# Reshaping a minibinder against the chaperone SecB

A phenylalanine on a strand of the target offered a binder two kinds of grip: an aromatic ring to rest against and a backbone to hydrogen-bond with. It belonged to SecB, a protein-export chaperone from an unclassified member of the Nitrospirota. All structures and binding effects here were model predictions, and experiments might show otherwise.

Target sequence: MGIDTGINFVGISLTEIDFKLNKNFKPPKDGISVDIIFKTKNSFSQDKKTLNVTLSATLFERTKNKPFMMKVSVEGIFKAKNYKELLKFSKVHAPAHLFPFIREVVGNTTMKANIPPLLLPPFNLSAMLSAKKAKNPL

Starting binder, 65 residues: QKIKFLISFENATPEQQKIIDKMIKQFEKLFDKAEKEKDPELYEKVSYAFEEFLFSVELELEEQN

The two are predicted to dock like this:
């Protein structure tokens, strides 16, 4: 986006988190695929100056032998004076602003559940790097 | 020890998802290399590039119309 696009990112809310650890999970010899389905929903205020975007990520829905099941939804609120620009922004750029927050929620939740970082590289990189640098002796 | 991804975007067409799958496969190879060589700096660089790629997928979907 340019410096003056007229679009303000007002706020973000965690609107759904669903997590269930599979205590009986036995890691397969060849590993598992990181299974993620992203979904986006948009809604506009009646004056068309406020856009609400929900980005959802569902992890391991399509995986039979999974370490856990998780769904996360975050909602971003965006405002602009120009509806035409806000409409264009809503289609692609708004979800991209929400992705880092989903990454943080997934990373935090999986870390608290003691999920090995090697299973979730895009969501757990910082925690994995901290452990390998031995700031906490293992 | 192989890192594999199955990542889908609900708003992507099958043609777009095919392109995304090709790029993800390349990232899998880079992650596998970093893990095999036990190279945390390469792992971090590949991870940042992968996140940038996922962000750029949104831009490619924008150019669809």
């Amino acid at each position: 986006m340019g410096i003056d696009t007229g679009i303000n990112f007002v706020g973000i809310s965690l609107t759904e988190i669903d997590f269930k650890l599979n205590k009986n999970f036995k890691p397969p010899k060849d590993g598992i695929s990181v299974d993620i389905i992203f979904k986006t929903k948009n809604s506009f205020s009646q004056d068309k100056k406020t856009l609400n975007v929900t980005l959802s990520a569902t992890l391991f829905e399509r995986t039979k032998n999974k370490p856990f099941m998780m769904k996360v939804s975050v909602e971003g609120i965006f405002k602009a004076k120009n509806y035409k620009e806000l409409l264009k922004f809503s289609k692609v750029h708004a979800p991209a602003h929400l992705f880092p927050f989903i990454r943080e929620v997934v990373g935090n939740t999986t870390m608290k559940a003691n999920i090995p970082p090697l299973l979730l590289p895009p969501f757990n990189l910082s925690a994995m790097l901290s452990a390998k640098k031995a700031k906490n002796p293992l | 020890q192989k890192i594999k991804f199955l990542i889908s975007f609900e708003n992507a067409t099958p043609e777009q998802q095919k392109i995304i799958d090709k790029m993800i496969k390349q990232f899998e190879k880079l992650f596998d290399k970093a893990e095999k060589e036990k190279d945390p700096e390469l792992y971090e660089k590949v991870s940042y590039a992968f996140e940038e790629f996922l962000f750029s997928v949104e831009l490619e979907l924008e150019e669809q119309n």

In this first lead, the binder's strand paired with target V34, I36 and that phenylalanine, F38. Its second helix ran across target residues including V92, P95, R103 and L125.

## Step 1: I3→Y/F9→L/E51→D

For the I3→Y/F9→L/E51→D variant, predicted affinity declined sharply, and no reliable complex emerged. Binder I3 had touched target P121, F9 had met target F38, and E51 had formed a salt bridge with target R103. The shorter aspartate may have strained that bridge, but any of the replacements could have been responsible.

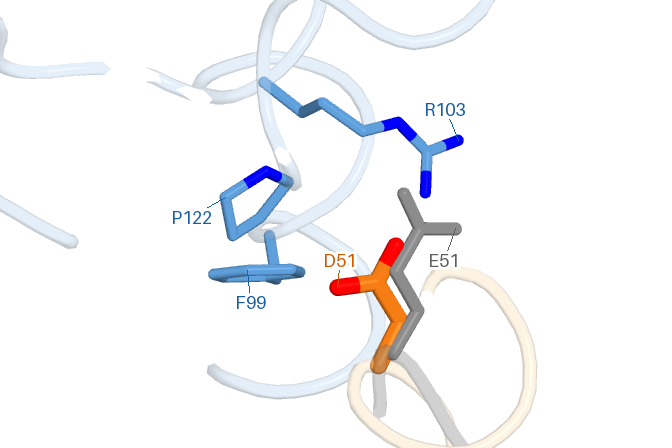
E51→D is overlaid on the earlier pose, with the old side chain gray, the new one orange and target F99, R103 and P122 blue. Throughout, dashed lines are the polar contacts of just the one model drawn; the text goes by what most predictions agree on, which may be fewer bonds.

## Step 2: K4→R/F55→V

K4→R/F55→V left predicted binding on par with the current lead and was not kept. Arginine preserved the contact with target S33 and the backbone hydrogen bond to V34. Valine, though smaller than phenylalanine, still met target A96 and also reached F99.

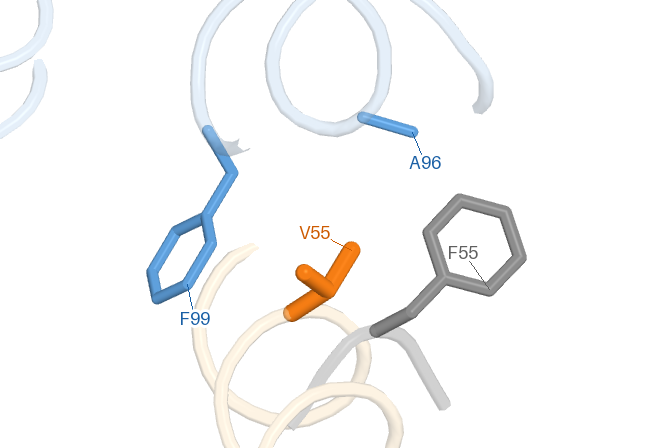
F55→V is shown beside target A96 and F99.

## Step 3: E44→I/F50→Y

Carrying E44→I/F50→Y, the binder was expected to attach far less firmly. Binder E44 had rested against target L125 and L129, and F50 against target P122. Losing a charge or burying a hydroxyl might have been costly, but the variant's placement was too uncertain to tell.

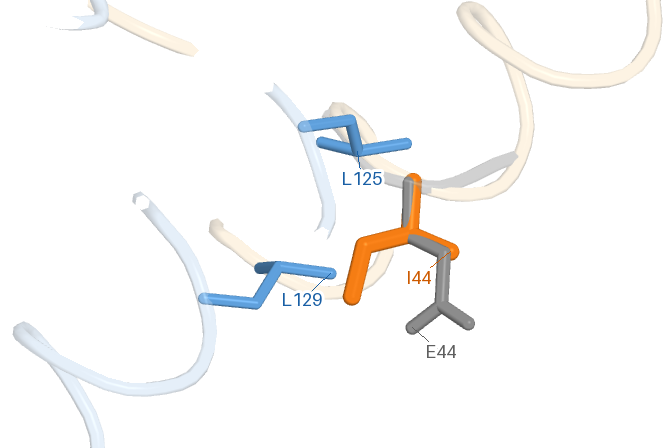
E44→I is overlaid on the earlier pose near target L125 and L129.

## Step 4: I7→K/S47→N/E58→D

With I7→K/S47→N/E58→D, computed affinity fell steeply, leaving no dependable binding geometry. Lysine plausibly suited target I36 and F38, the nonpolar neighbours of binder I7, poorly. However, the contacts of binder S47 with target L125, and of E58 with target V92 and P95, were also at stake.

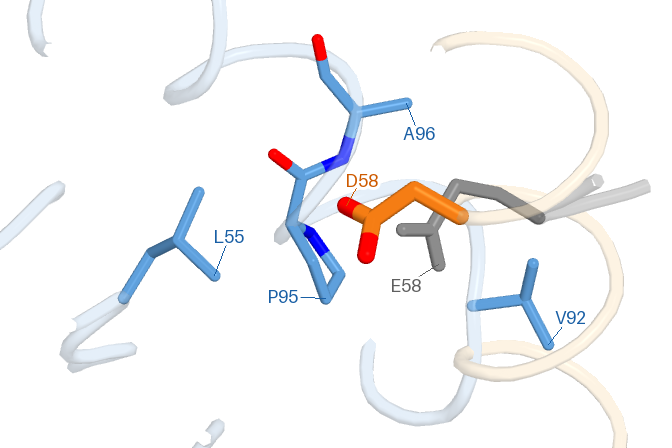
E58→D is overlaid on the earlier pose near target L55, V92, P95 and A96.

## Step 5: S47→A

S47→A gave a better predicted binder, which became the current lead. Like serine, alanine lay against target L125, and shedding a hydroxyl probably suited that hydrophobic neighbour. Elsewhere, binder F50 gained contact with target F99, while binder F5 and Y43 lost target P121.

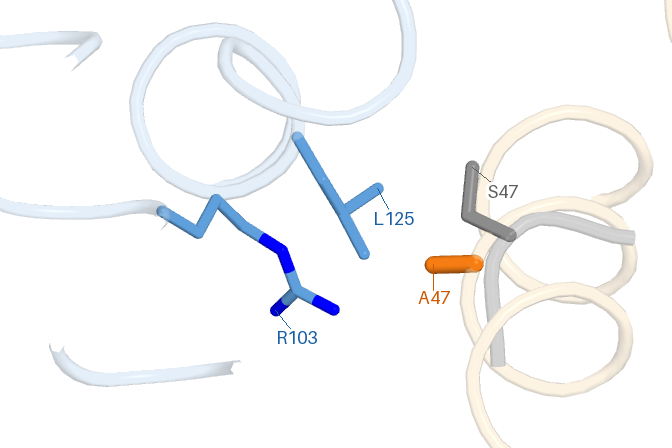
S47→A is shown near target R103 and L125, with the old binder overlaid on the new pose.

## Step 6: L6→P/E58→M/E62→M

Bearing L6→P/E58→M/E62→M, the binder was predicted to hold much less firmly and could not be placed reliably. The backbone of binder L6 had hydrogen-bonded to target V34 and I36, a pairing that proline, lacking an amide hydrogen, probably disrupted. The effects of replacing E58, beside target V92 and P95, and E62, beside target K91, could not be separated from this.

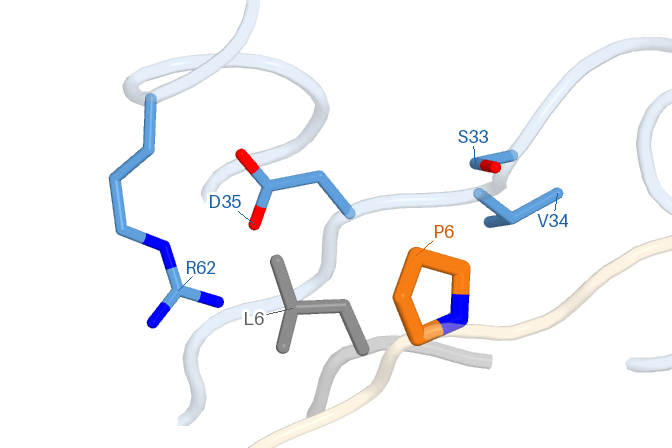
L6→P is shown with target S33, V34, D35 and R62.

## Step 7: F55→I/E58→M

For F55→I/E58→M, predicted affinity improved greatly, and both replacements were carried forward. The binder shifted, and its residue 55 exchanged target V92 and H93 for A96 and F99. Where E58 had touched target V92 and P95, methionine reached target F38, L55, P95 and F99. A flexible, uncharged chain seemed suited to this hydrophobic pocket, although this step isolated neither replacement.

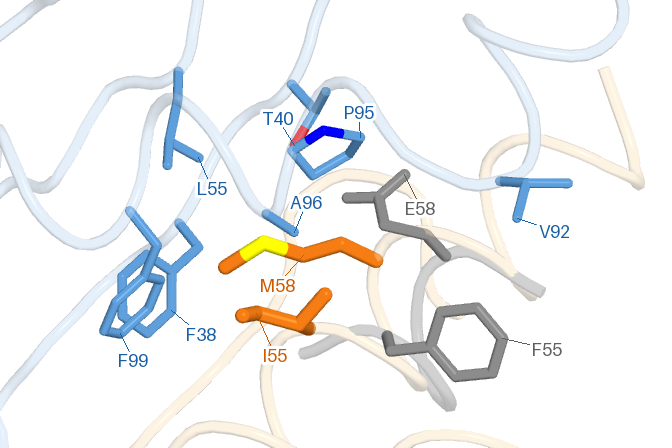
F55→I/E58→M is shown among target F38, L55, V92, P95, A96 and F99.

## Step 8: A47→I

A47→I produced a binder predicted to match the current lead, so alanine stayed. By now alanine only grazed target L125. Isoleucine made fuller contact, and binder F31 met target P121, yet the extra packing brought no evident benefit.

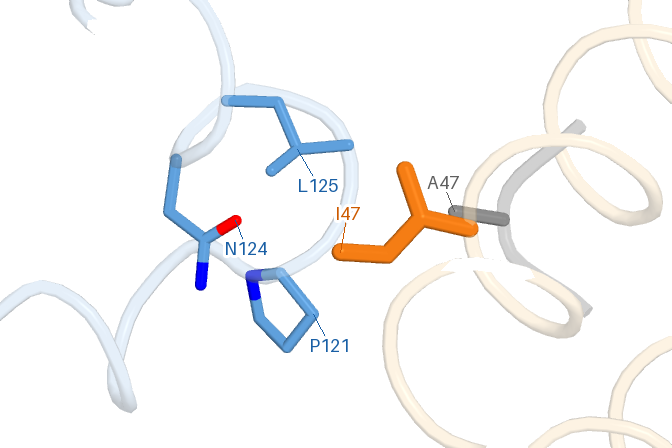
A47→I is shown beside target P121, N124 and L125.

## Step 9: F9→N/L59→R

Carrying F9→N/L59→R, the binder was expected to attach far more weakly. Asparagine nearly lost the contact that F9 had made with target F38. Arginine kept leucine's contact with target V92 but not P95, and binder M58 also lost target F38. Both replacements put polar groups against nonpolar surface, so either could have caused the decline.

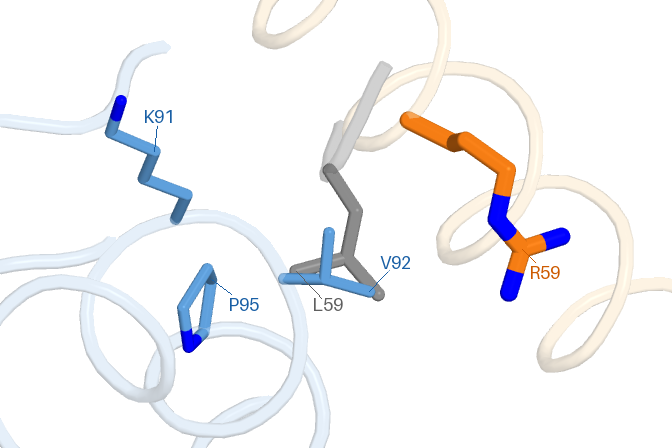
L59→R is shown near target K91, V92 and P95.

## Step 10: M58→E

For the M58→E reversal, modelled affinity dropped sharply. Glutamate returned to target V92 and P95, giving up F38, L55 and F99. This single replacement showed how much the current lead depended on binder M58, presumably because methionine could fill the pocket without burying a charge.

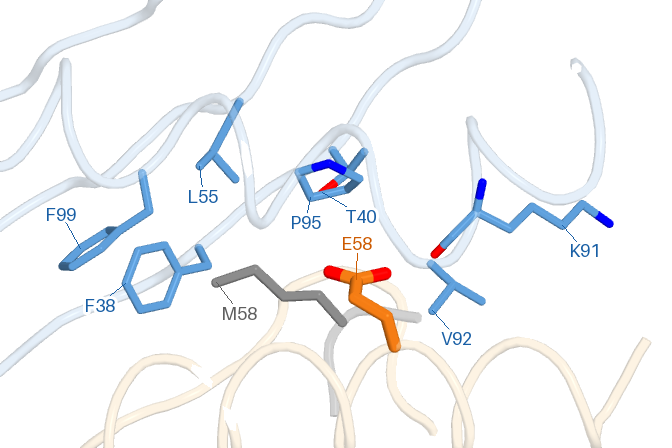
M58→E is shown among target F38, L55, V92, P95 and F99.

## Step 11: K38→Q

K38→Q in the binder left predicted binding about level and was not adopted. Neither lysine nor glutamine at this loop position made lasting contact with the target, which probably explained the indifference.

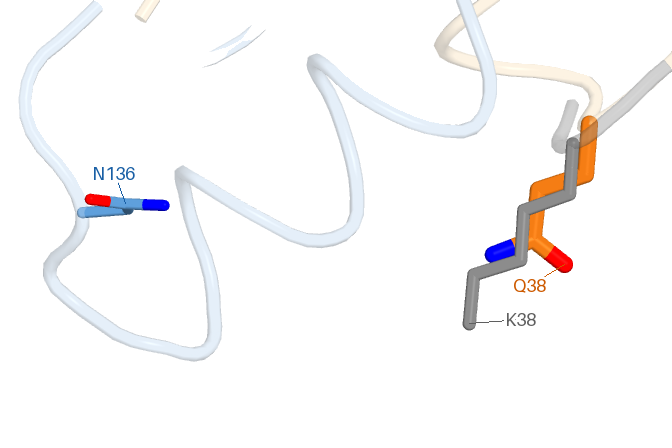
Binder K38→Q is shown with target N136.

## Step 12: S8→R/F50→L

With S8→R/F50→L, the binder was predicted to attach less firmly. Arginine maintained the backbone pairing with target I36 and F38 but lost serine's hydrogen bond to target R62, whose like charge may have repelled it. Binder residue 50 moved from target P122 to P121, while binder F5 lost P121. Either replacement could have contributed.

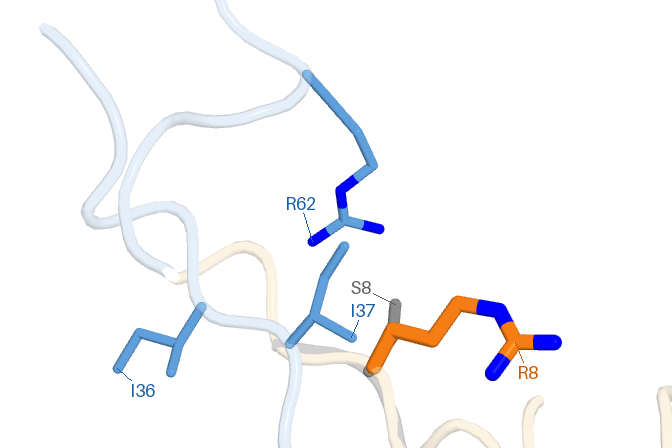
S8→R is shown beside target I36, I37 and R62.

## Step 13: L6→N/L59→V

For L6→N/L59→V, computed affinity improved, and the variant became the current lead. Asparagine retained the backbone's hydrogen bonds to target V34, I36 and R62, while valine retained leucine's contacts with target V92 and P95. A polar side chain may have suited the surroundings of target D35 and R62, but the contacts did not clearly explain the gain.

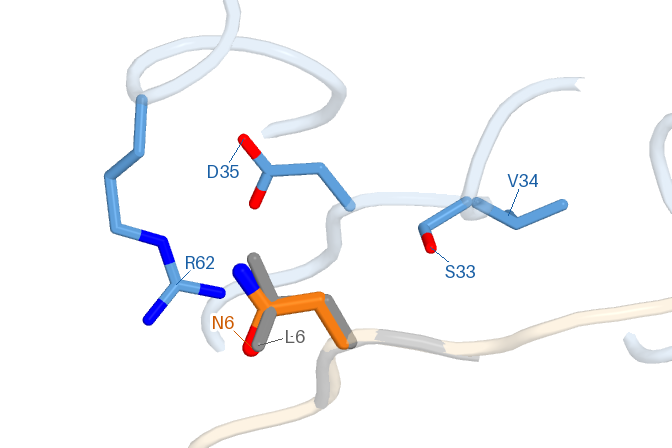
L6→N is shown with target S33, V34, D35 and R62.

## Step 14: Q1→S/E62→M/N65→Q

Q1→S/E62→M/N65→Q yielded a better predicted binder, and all three were kept. Methionine gave up glutamate's hydrogen bond to target N42 but extended the packing from target T40 to V53, K91 and P95. Whereas N65 had only brushed target K91, the longer glutamine hydrogen-bonded to target T40, as binder N11 now did too. Binder residue 1 made no steady contact in either form, so the helix replacements seemed the likelier contributors.

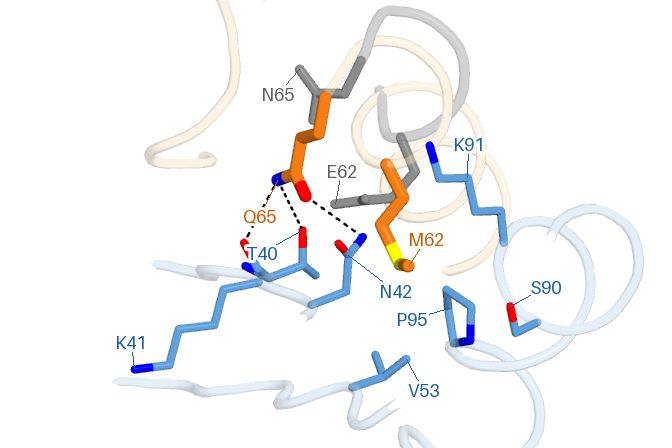
E62→M/N65→Q is shown among target T40, N42, V53, K91 and P95.

## Step 15: N11→S

Carrying N11→S, the binder was expected to attach about as firmly, and asparagine stayed. The shorter serine lost the hydrogen bonds to target T40, while binder M62 gained contact with target N42. Those bonds may have added little over bonds to water.

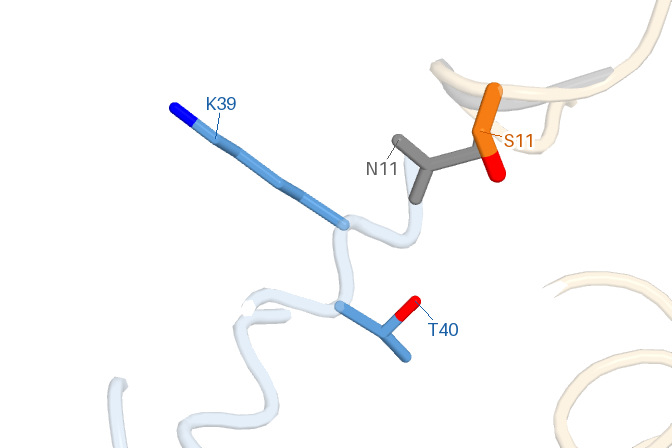
N11→S is shown beside target K39 and T40.

## Step 16: F31→Y/E44→D

For F31→Y/E44→D, predicted affinity held steady, and the current lead remained. Tyrosine preserved the ring's contact with target P121. Aspartate still met target M128 but lost the salt bridge to K132, suggesting that this bridge was dispensable.

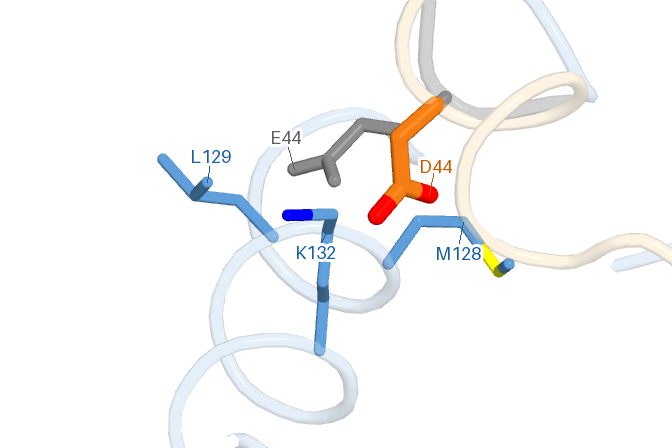
E44→D is shown near target M128, L129 and K132.

## Step 17: F31→M/E44→W

F31→M/E44→W made a poorer predicted binder than the current lead. Methionine left target P121 and only skimmed F123, while tryptophan kept target M128 without the K132 bridge. Despite some new contacts, binder I3 and F5 also lost target P121, and F50 lost target P122. Looser packing around these prolines was a plausible cause, though neither replacement was tested alone.

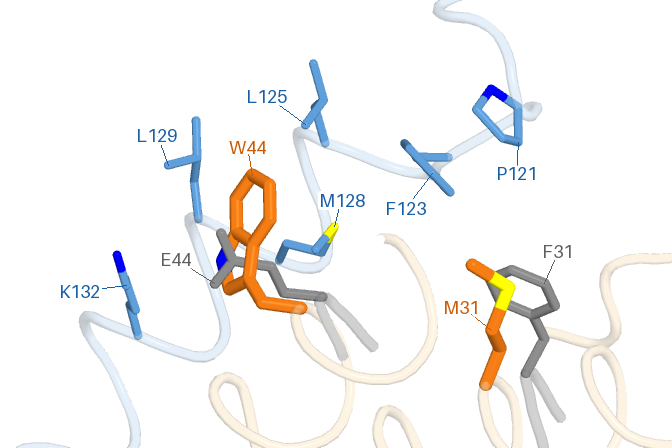
F31→M/E44→W is shown among target P121, F123, M128 and K132.

## The resulting design: Q1→S/L6→N/S47→A/F55→I/E58→M/L59→V/E62→M/N65→Q

The lead from step 14 was the best overall. It was predicted to bind far better than the starting design, through a confidently modelled interface.

Final sequence: SKIKFNISFENATPEQQKIIDKMIKQFEKLFDKAEKEKDPELYEKVAYAFEEFLISVMVELMEQQ

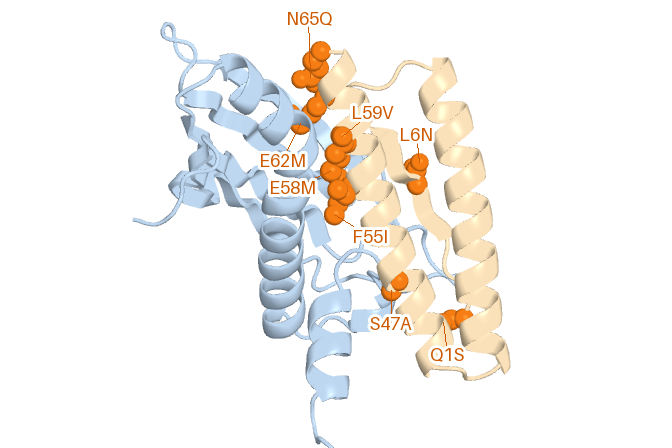
The whole final complex shows the target in pale blue and the binder in pale orange, with side chains that differ from the start as orange spheres.

## What SecB wanted from a binder

The predictions favored a binder strand paired with target V34, I36 and F38, with hydrophobic I7 and F9 against target F38 and a small, polar S8 bonded to target R62. On the binder's helix, the clearest preference was for methionine at 58, in the pocket of target F38, L55, P95 and F99. Nonpolar residues at binder positions 55, 59 and 62 accompanied gains, and alanine outperformed serine at 47. The best design also kept aromatic F31 and F50 against target P121 and P122, and E51 paired with target R103.

The predictions most clearly disfavored glutamate at binder position 58. Combined replacements also cautioned against proline in the strand, arginine at 8, polar or charged residues at 7, 9 and 59, and disturbed packing around the target's prolines. Changes to the peripheral polar contacts of binder N11 and E44 made little predicted difference when the replacements were conservative.